Side-chain swaps in a minibinder against a hotdog fold thioesterase

The site on this hotdog fold thioesterase posed a problem of mixed chemistry. Nonpolar side chains, which favor burial, lay among charged ones, which are costly to remove from water without a partner. A helical minibinder of 66 residues had to accommodate both. All structures and binding outcomes here were computed predictions, and none came from an experiment.

Target sequence: MSDEIKKTPRQEDGSFQLDPGHALAAFEWDVIDVEGADWAMEMEVTPKVINSSGALQGGLLATLIDMVAGTALLRGENAYKQTATSEMHVSYLEGARVGPVRALATIVRRGGRSAVVRVDVYDHGADDLHVATSMLTFAARR

Starting binder: GPEELIEELYREVQADPEVRERLRPIGEYLKQGYGLDPADPADREFFVAVMRAFLARVRARQAARQ

Here is the predicted structure of the unmutated complex.
Amino acid sequence: MSDEIKKTPRQEDGSFQLDPGHALAAFEWDVIDVEGADWAMEMEVTPKVINSSGALQGGLLATLIDMVAGTALLRGENAYKQTATSEMHVSYLEGARVGPVRALATIVRRGGRSAVVRVDVYDHGADDLHVATSMLTFAARR
Amino acid sequence: GPEELIEELYREVQADPEVRERLRPIGEYLKQGYGLDPADPADREFFVAVMRAFLARVRARQAARQ
């Protein structure tokens, strides 16, 4: 087994030094069941993922949105073999400060070569405050 | 060894249908969206760590339902 955790200069973060692989290591997230959603995930709001105002960093929130939408299309018997996000529109409505933050995916369209997914995001720890709404289009292949 | 960790993860995922159903899409997304190849030694550590984090939360939810 690996005897040592790989060491990298990840302790020297600036606002533009987040690596997707580094950001994923900082995430505390989970798949959840939410009535009315096709797929849902949540993540904790921790010191590793907040901006200077104490809210979940917007780029990391977009990462959660992309993940819940993409995994929604990759699961089950109707899963696509491959997907790639072609467009993502995110409206940031409120800061997510408490957590867990819940992202709820609704598959709007499963096409032959494309898919459309809506994701709404709530801060469950703040009385389900609606913190973002989004629409994603994927290039998709069976 | 490092190969044993990935094999152990796969065994745990396959052995429990709830774990498998929840974690397989995550694994596919990591591979496709972030290019993490669990067979590549450079990527394996991060892939296993992320998947283990999800596994731990599934296990915690299962335990809470007892």

Each round made one or two swaps in the baseline, the best binder up to that point.

Round 1 combined P25Q and Y29V, and the modelled interface deteriorated. In the binder's second helix, P25 had rested against target T71, L74 and R75, while Y29 had covered M67, G70 and T71 and hydrogen-bonded to D66. The variant could not be placed reliably, and neither swap could be blamed alone.

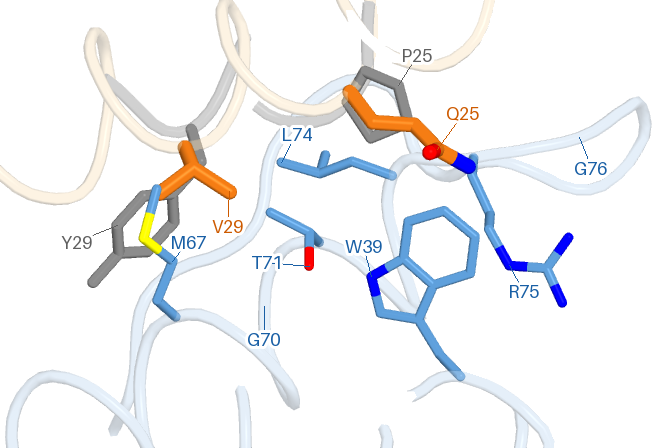
P25Q and Y29V overlaid on the earlier pose near target M67, T71 and L74, with old side chains gray, new ones orange and target residues blue. The close-ups each come from a single predicted structure, whose polar contacts are dashed; some don't hold up in repeat predictions, and the text doesn't count them.

In round 2, R22Q left the modelled interface about level. The arginine, also in the second helix, had touched target V31, hydrogen-bonded to its backbone and formed a salt bridge with D33. Glutamine lost the polar links but lay against V31 and W39, which may have compensated.

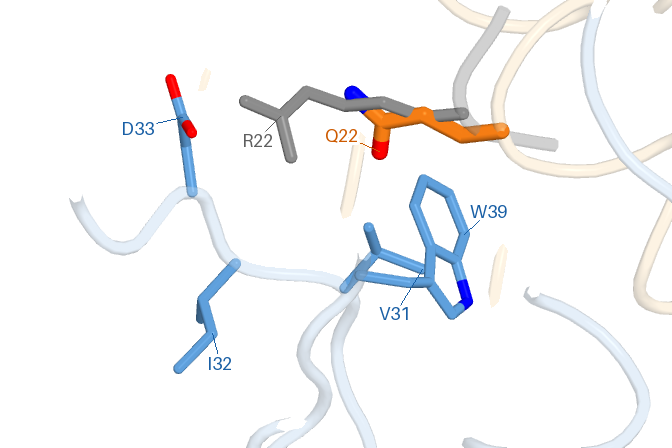
R22Q beside target V31, D33 and W39.

Round 3 tested P25T alone, and the modelled interface deteriorated. No dependable pose emerged. Proline's compact, nonpolar ring probably suited target T71, L74 and R75 better than a polar side chain, although its influence on helix shape could also have mattered.

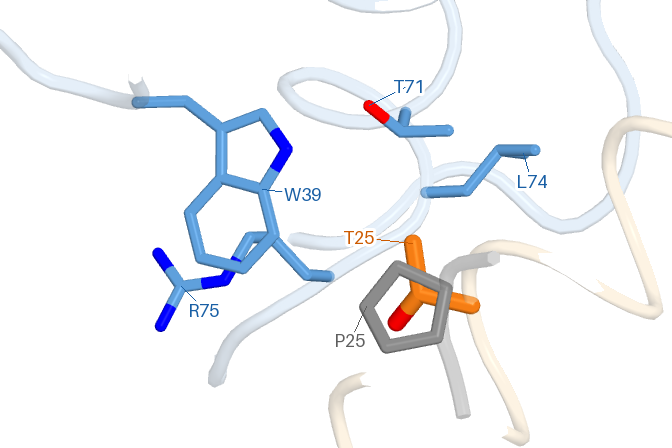
P25T near target T71, L74 and R75.

With Y34Q in round 4, the modelled interface held steady. The tyrosine, late in the second helix, had leaned on target P20 and L24, whereas glutamine only grazed D66. The ring's contacts apparently contributed little in this baseline.

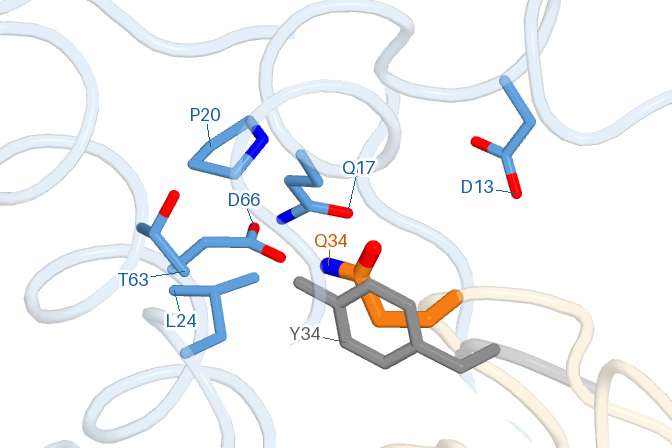
Y34Q with target P20, L24 and D66.

L5Q, in round 5, made no appreciable difference to the modelled interface. Neither side chain at this first-helix position kept a consistent contact with the target.

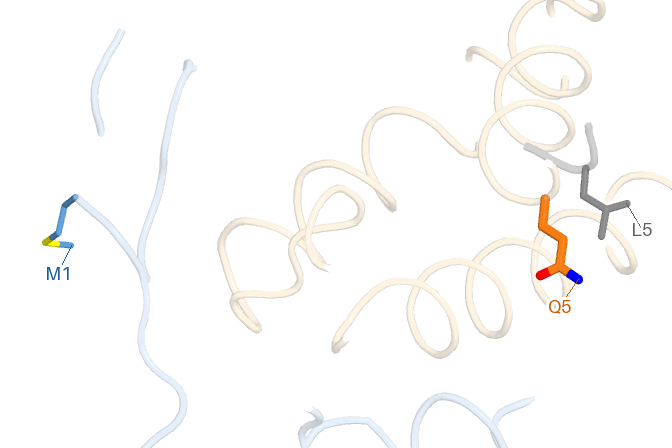
L5Q near target M1.

Round 6 paired R57Q with R61Y, and the modelled interface deteriorated. In the binder's third helix, R57 had lain against target W29 and D30, and R61 had formed salt bridges with D30 and E42. The variant's placement was uncertain, plausibly because it removed positive charge facing an acidic patch.

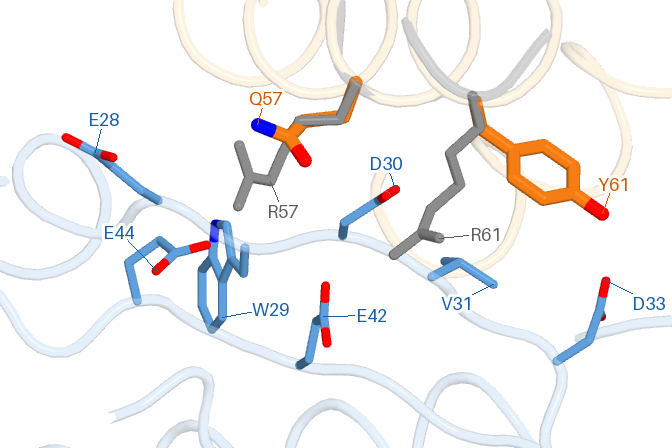
R57Q and R61Y overlaid on the earlier pose near target W29, D30 and E42.

After R22F and Q32D in round 7, the modelled interface deteriorated. No trustworthy pose remained. Phenylalanine could not reproduce the salt bridge to target D33. Aspartate was shorter than binder Q32, which had met target L74 and Q82 and hydrogen-bonded to the backbone of K81 and T83, and it lacked glutamine's donor group. Either swap could have been responsible.

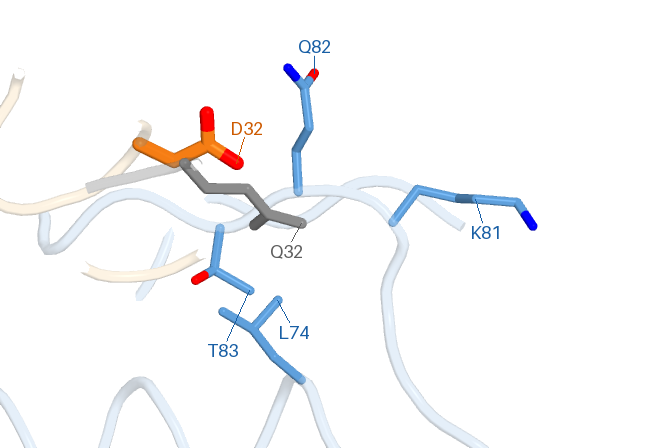
Q32D beside target L74, K81, Q82 and T83.

Round 8 introduced Y29M, and the modelled interface improved. Methionine gave up the hydrogen bond to target D66 but still covered D66, M67, G70 and T71, and it also reached L74. Binder Y34 gained contact with target T63 and M67, while binder R57 left target W29. A flexible, nonpolar chain seemed to fit this helical face better than a rigid ring. Y29M entered the baseline.

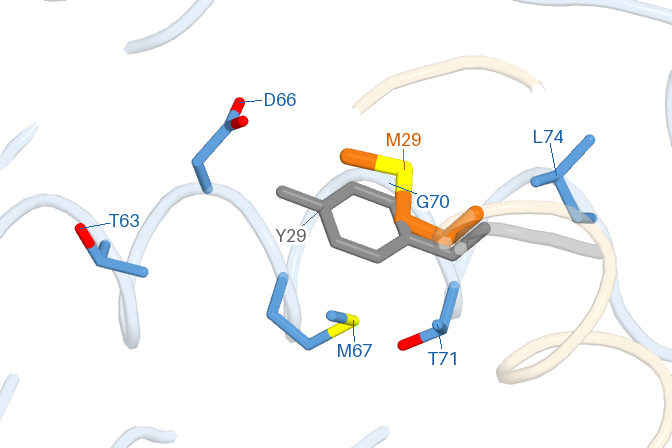
Y29M against target D66, M67, G70, T71 and L74.

With E21D and Y34F in round 9, the modelled interface improved. In the second helix, E21 had only brushed target W39 and G76, whereas aspartate formed a salt bridge with R75. Phenylalanine kept the tyrosine's contacts with target L24, T63 and M67 while shedding its hydroxyl. Both changes were chemically reasonable, but their contributions were not separated. Both were carried forward.

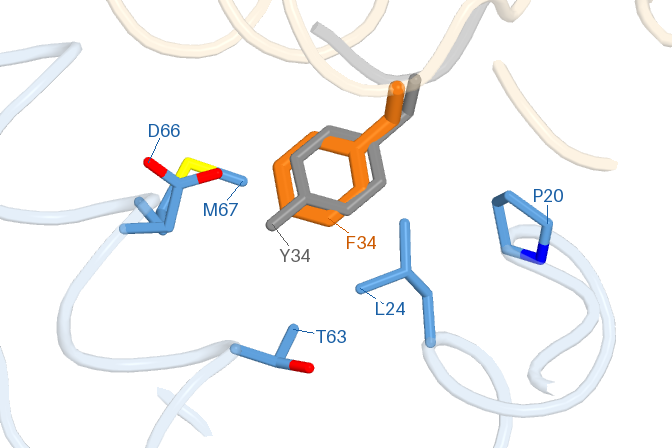
Y34F near target L24, T63 and M67.

In round 10, I26G made the modelled interface deteriorate sharply. The isoleucine had sat against target V31, and without it the binder found no reliable position. Glycine probably left a nonpolar gap and may also have loosened the second helix.

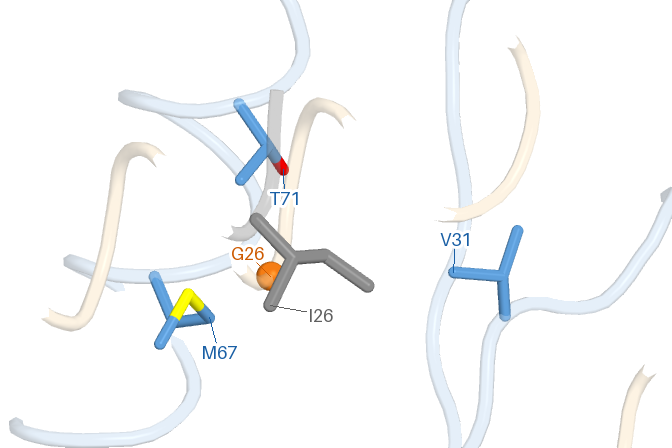
I26G overlaid on the earlier pose near target V31, M67 and T71.

Round 11 joined R22Q with M29S, and the modelled interface deteriorated. Glutamine again traded the salt bridge to target D33 for contact with W39. Serine hydrogen-bonded to target T71 and touched M67, but no longer reached D66, G70 or L74. Since R22Q had been tolerated in an earlier baseline, the loss of methionine's bulk was the likelier cause.

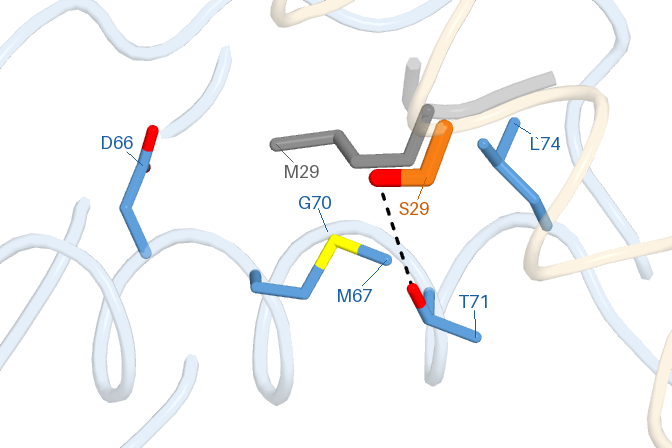
M29S facing target M67, G70, T71 and L74.

R22K and F46A came together in round 12, where the modelled interface improved. Lysine lost the backbone hydrogen bond to target V31 but still touched that residue, kept the D33 salt bridge and added W39. In the third helix, F46 had pressed against target G21, L24 and A25, while alanine merely skimmed L18 and H22. Elsewhere, binder L5 met target F16 and binder I26 met target M41, though binder E18 neared the like-charged D33. Removing the ring may have let the binder settle differently, but neither swap was tested alone. Both joined the baseline.

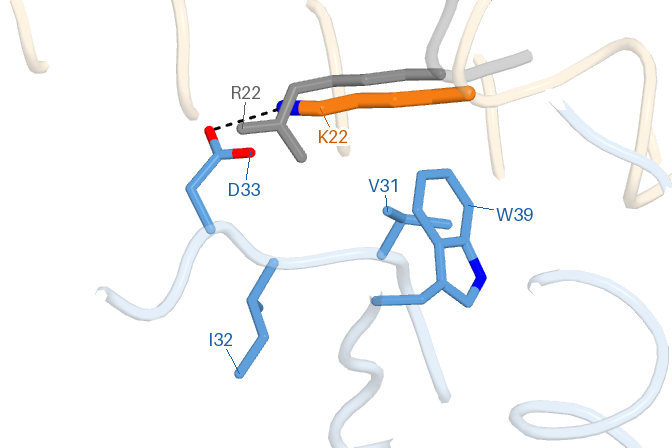
R22K beside target V31, D33 and W39.

Round 13 brought E28Q and V58I, with little net effect on the modelled interface. Glutamine, in the second helix, made firmer contact with target L74 than glutamate had, but binder Q32 lost its own contact there. The third-helix isoleucine only grazed target D30.

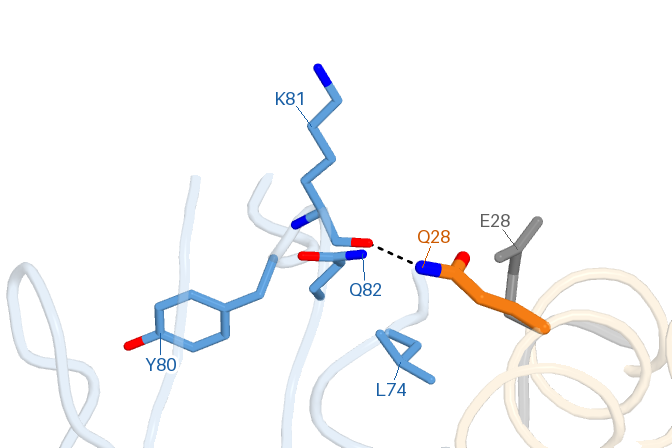
E28Q near target L74, K81 and Q82.

L36G followed in round 14, and the modelled interface deteriorated greatly. The leucine, in the loop after the second helix, had touched target H22, whereas glycine made no lasting contact. Binder L5 also lost target F16, and binder I26 lost target M41 and M67. These distant losses suggested that leucine helped hold the binder's shape or orientation.

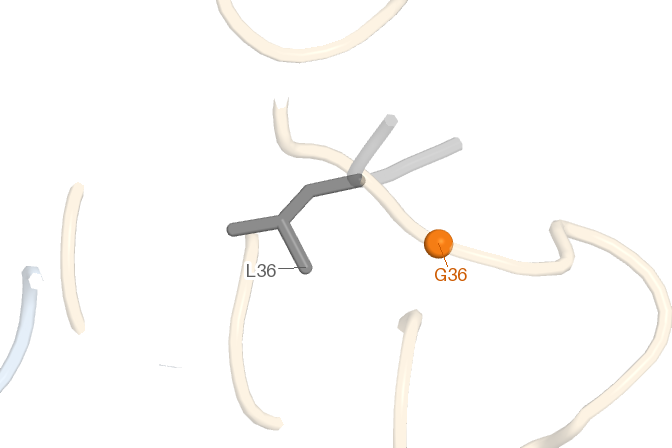
L36G with the old binder overlaid on the new pose and no target residue near enough to draw.

In round 15, Q14E with E28Q left the modelled interface essentially unchanged. Position 14, in the first helix, stayed clear of the target. Binder Q28 touched target L74 and hydrogen-bonded to the K81 backbone, a bond that binder Q32 lost while gaining one to T83. The bonds seemed mostly to have been redistributed.

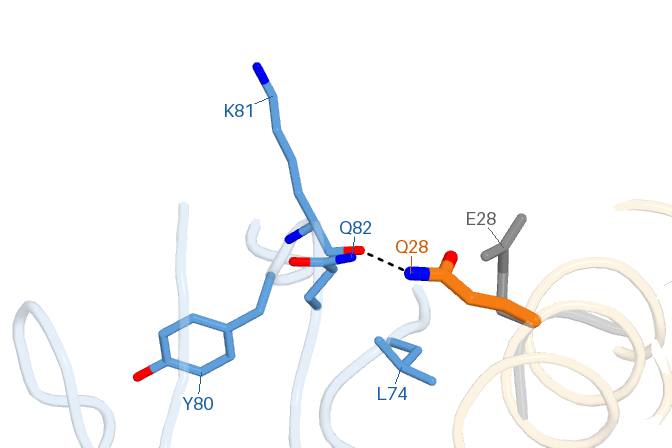
E28Q alongside target L74 and K81.

Round 16 made the swap R57E, and the modelled interface deteriorated. A salt bridge with target D30 gave way to two negative charges close together, so repulsion was the probable cause. Binder D21 also lost its bridge to target R75, and binder I26 lost target V31.

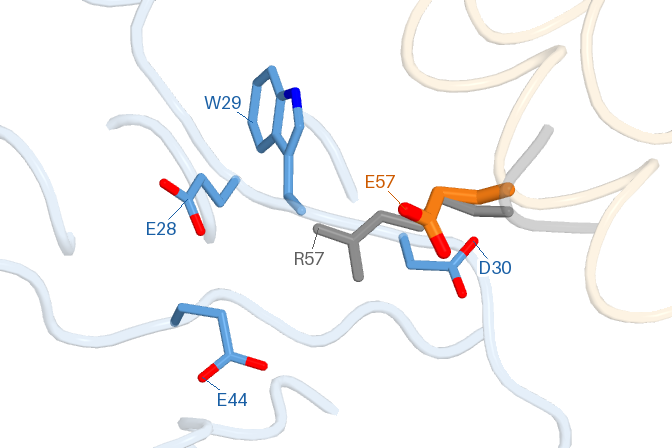
R57E near target E28, D30 and E44.

P2Q and V58I, in round 17, kept the modelled interface roughly where it was. Position 2, at the start of the first helix, had no stable target contact before or after, and isoleucine again just brushed target D30. Binder M29, Q32 and F34 lost target D66, L74 and T63 respectively, without evident cost.

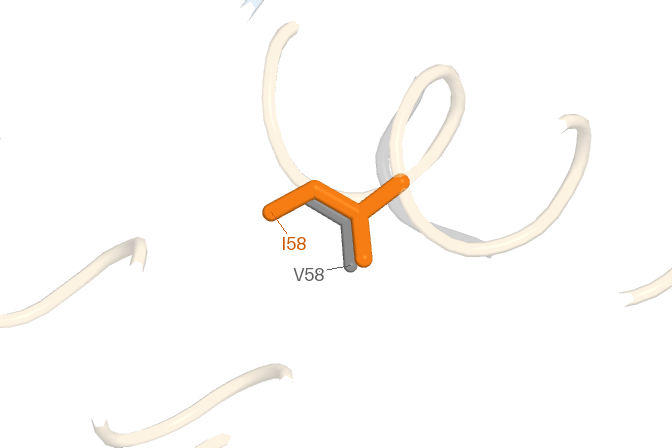
V58I, with no target residue near enough to draw.

With I26L and M29W in round 18, the modelled interface deteriorated severely. Leucine retained isoleucine's contacts with target V31, M41 and M67 and added T71. Tryptophan stayed on M67, G70 and T71 but missed D66 and L74, and binder F34 lost target T63 and M67. The bulky indole may have pried the helices apart, though a contribution from leucine could not be excluded.

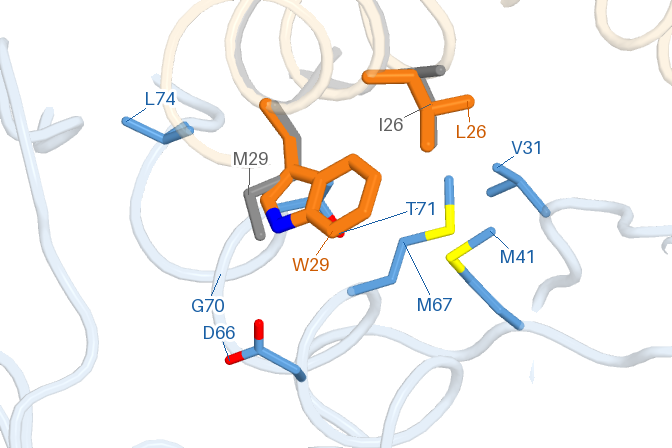
I26L and M29W among target V31, M41, M67, T71 and L74.

Round 19 combined L5E and G33S, and the modelled interface was about the same. Glutamate lay against target F16 as leucine had, and serine, in the second helix, came only marginally into contact with target D66. Neither appeared to add anything useful.

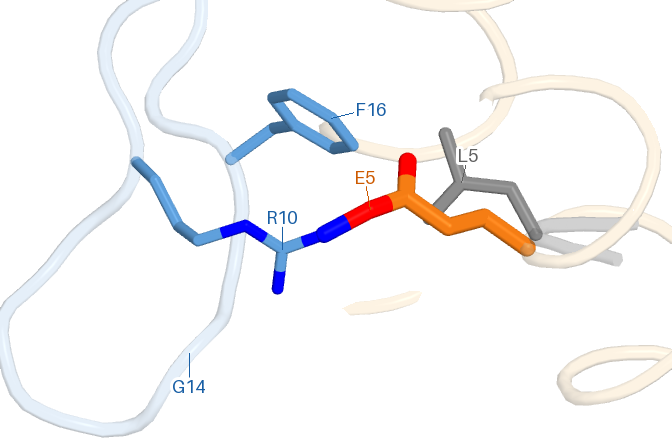
L5E near target R10 and F16.

The best design overall was the round 12 baseline, which carried E21D, R22K, Y29M, Y34F and F46A. Its modelled interface was confidently placed and much improved over the start.

Final binder: GPEELIEELYREVQADPEVRDKLRPIGEMLKQGFGLDPADPADREAFVAVMRAFLARVRARQAARQ

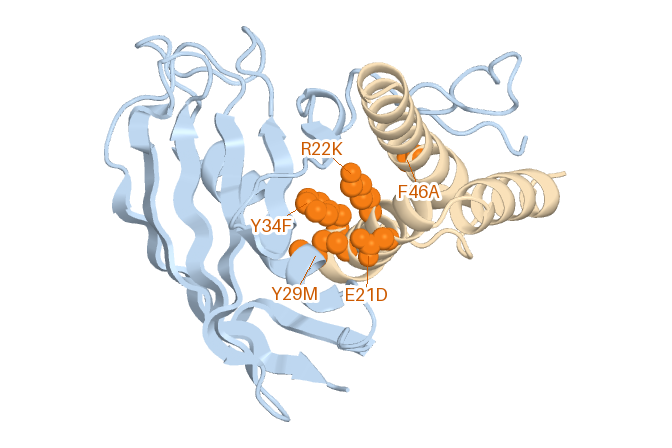
The final complex, with the target pale blue, the binder pale orange and side chains that differ from the start as orange spheres.

The predictions favored a nonpolar center on the binder's second helix: proline at 25 against target T71 and L74, isoleucine at 26 against V31, M41 and M67, and flexible methionine at 29 across the helix from D66 to L74. Binder F34 and F54 flanked this center, although F54 was never varied, and the loop benefited from leucine at 36.

Around it, the predictions favored complementary charge, most clearly arginine at 57 opposite target D30. With less certainty, since these came from paired swaps, they favored arginine at 61 near D30 and E42, lysine at 22 near D33, aspartate at 21 near R75, glutamine at 32 by the K81 and T83 backbone, and alanine at 46. Binder positions 2, 5, 14, 28, 33 and 58 tolerated the swaps tried. The choices to avoid, on these predictions, were glycine at 26 or 36, negative charge at 57, polar replacements at 25 and, probably, either small residues or large rings at 29.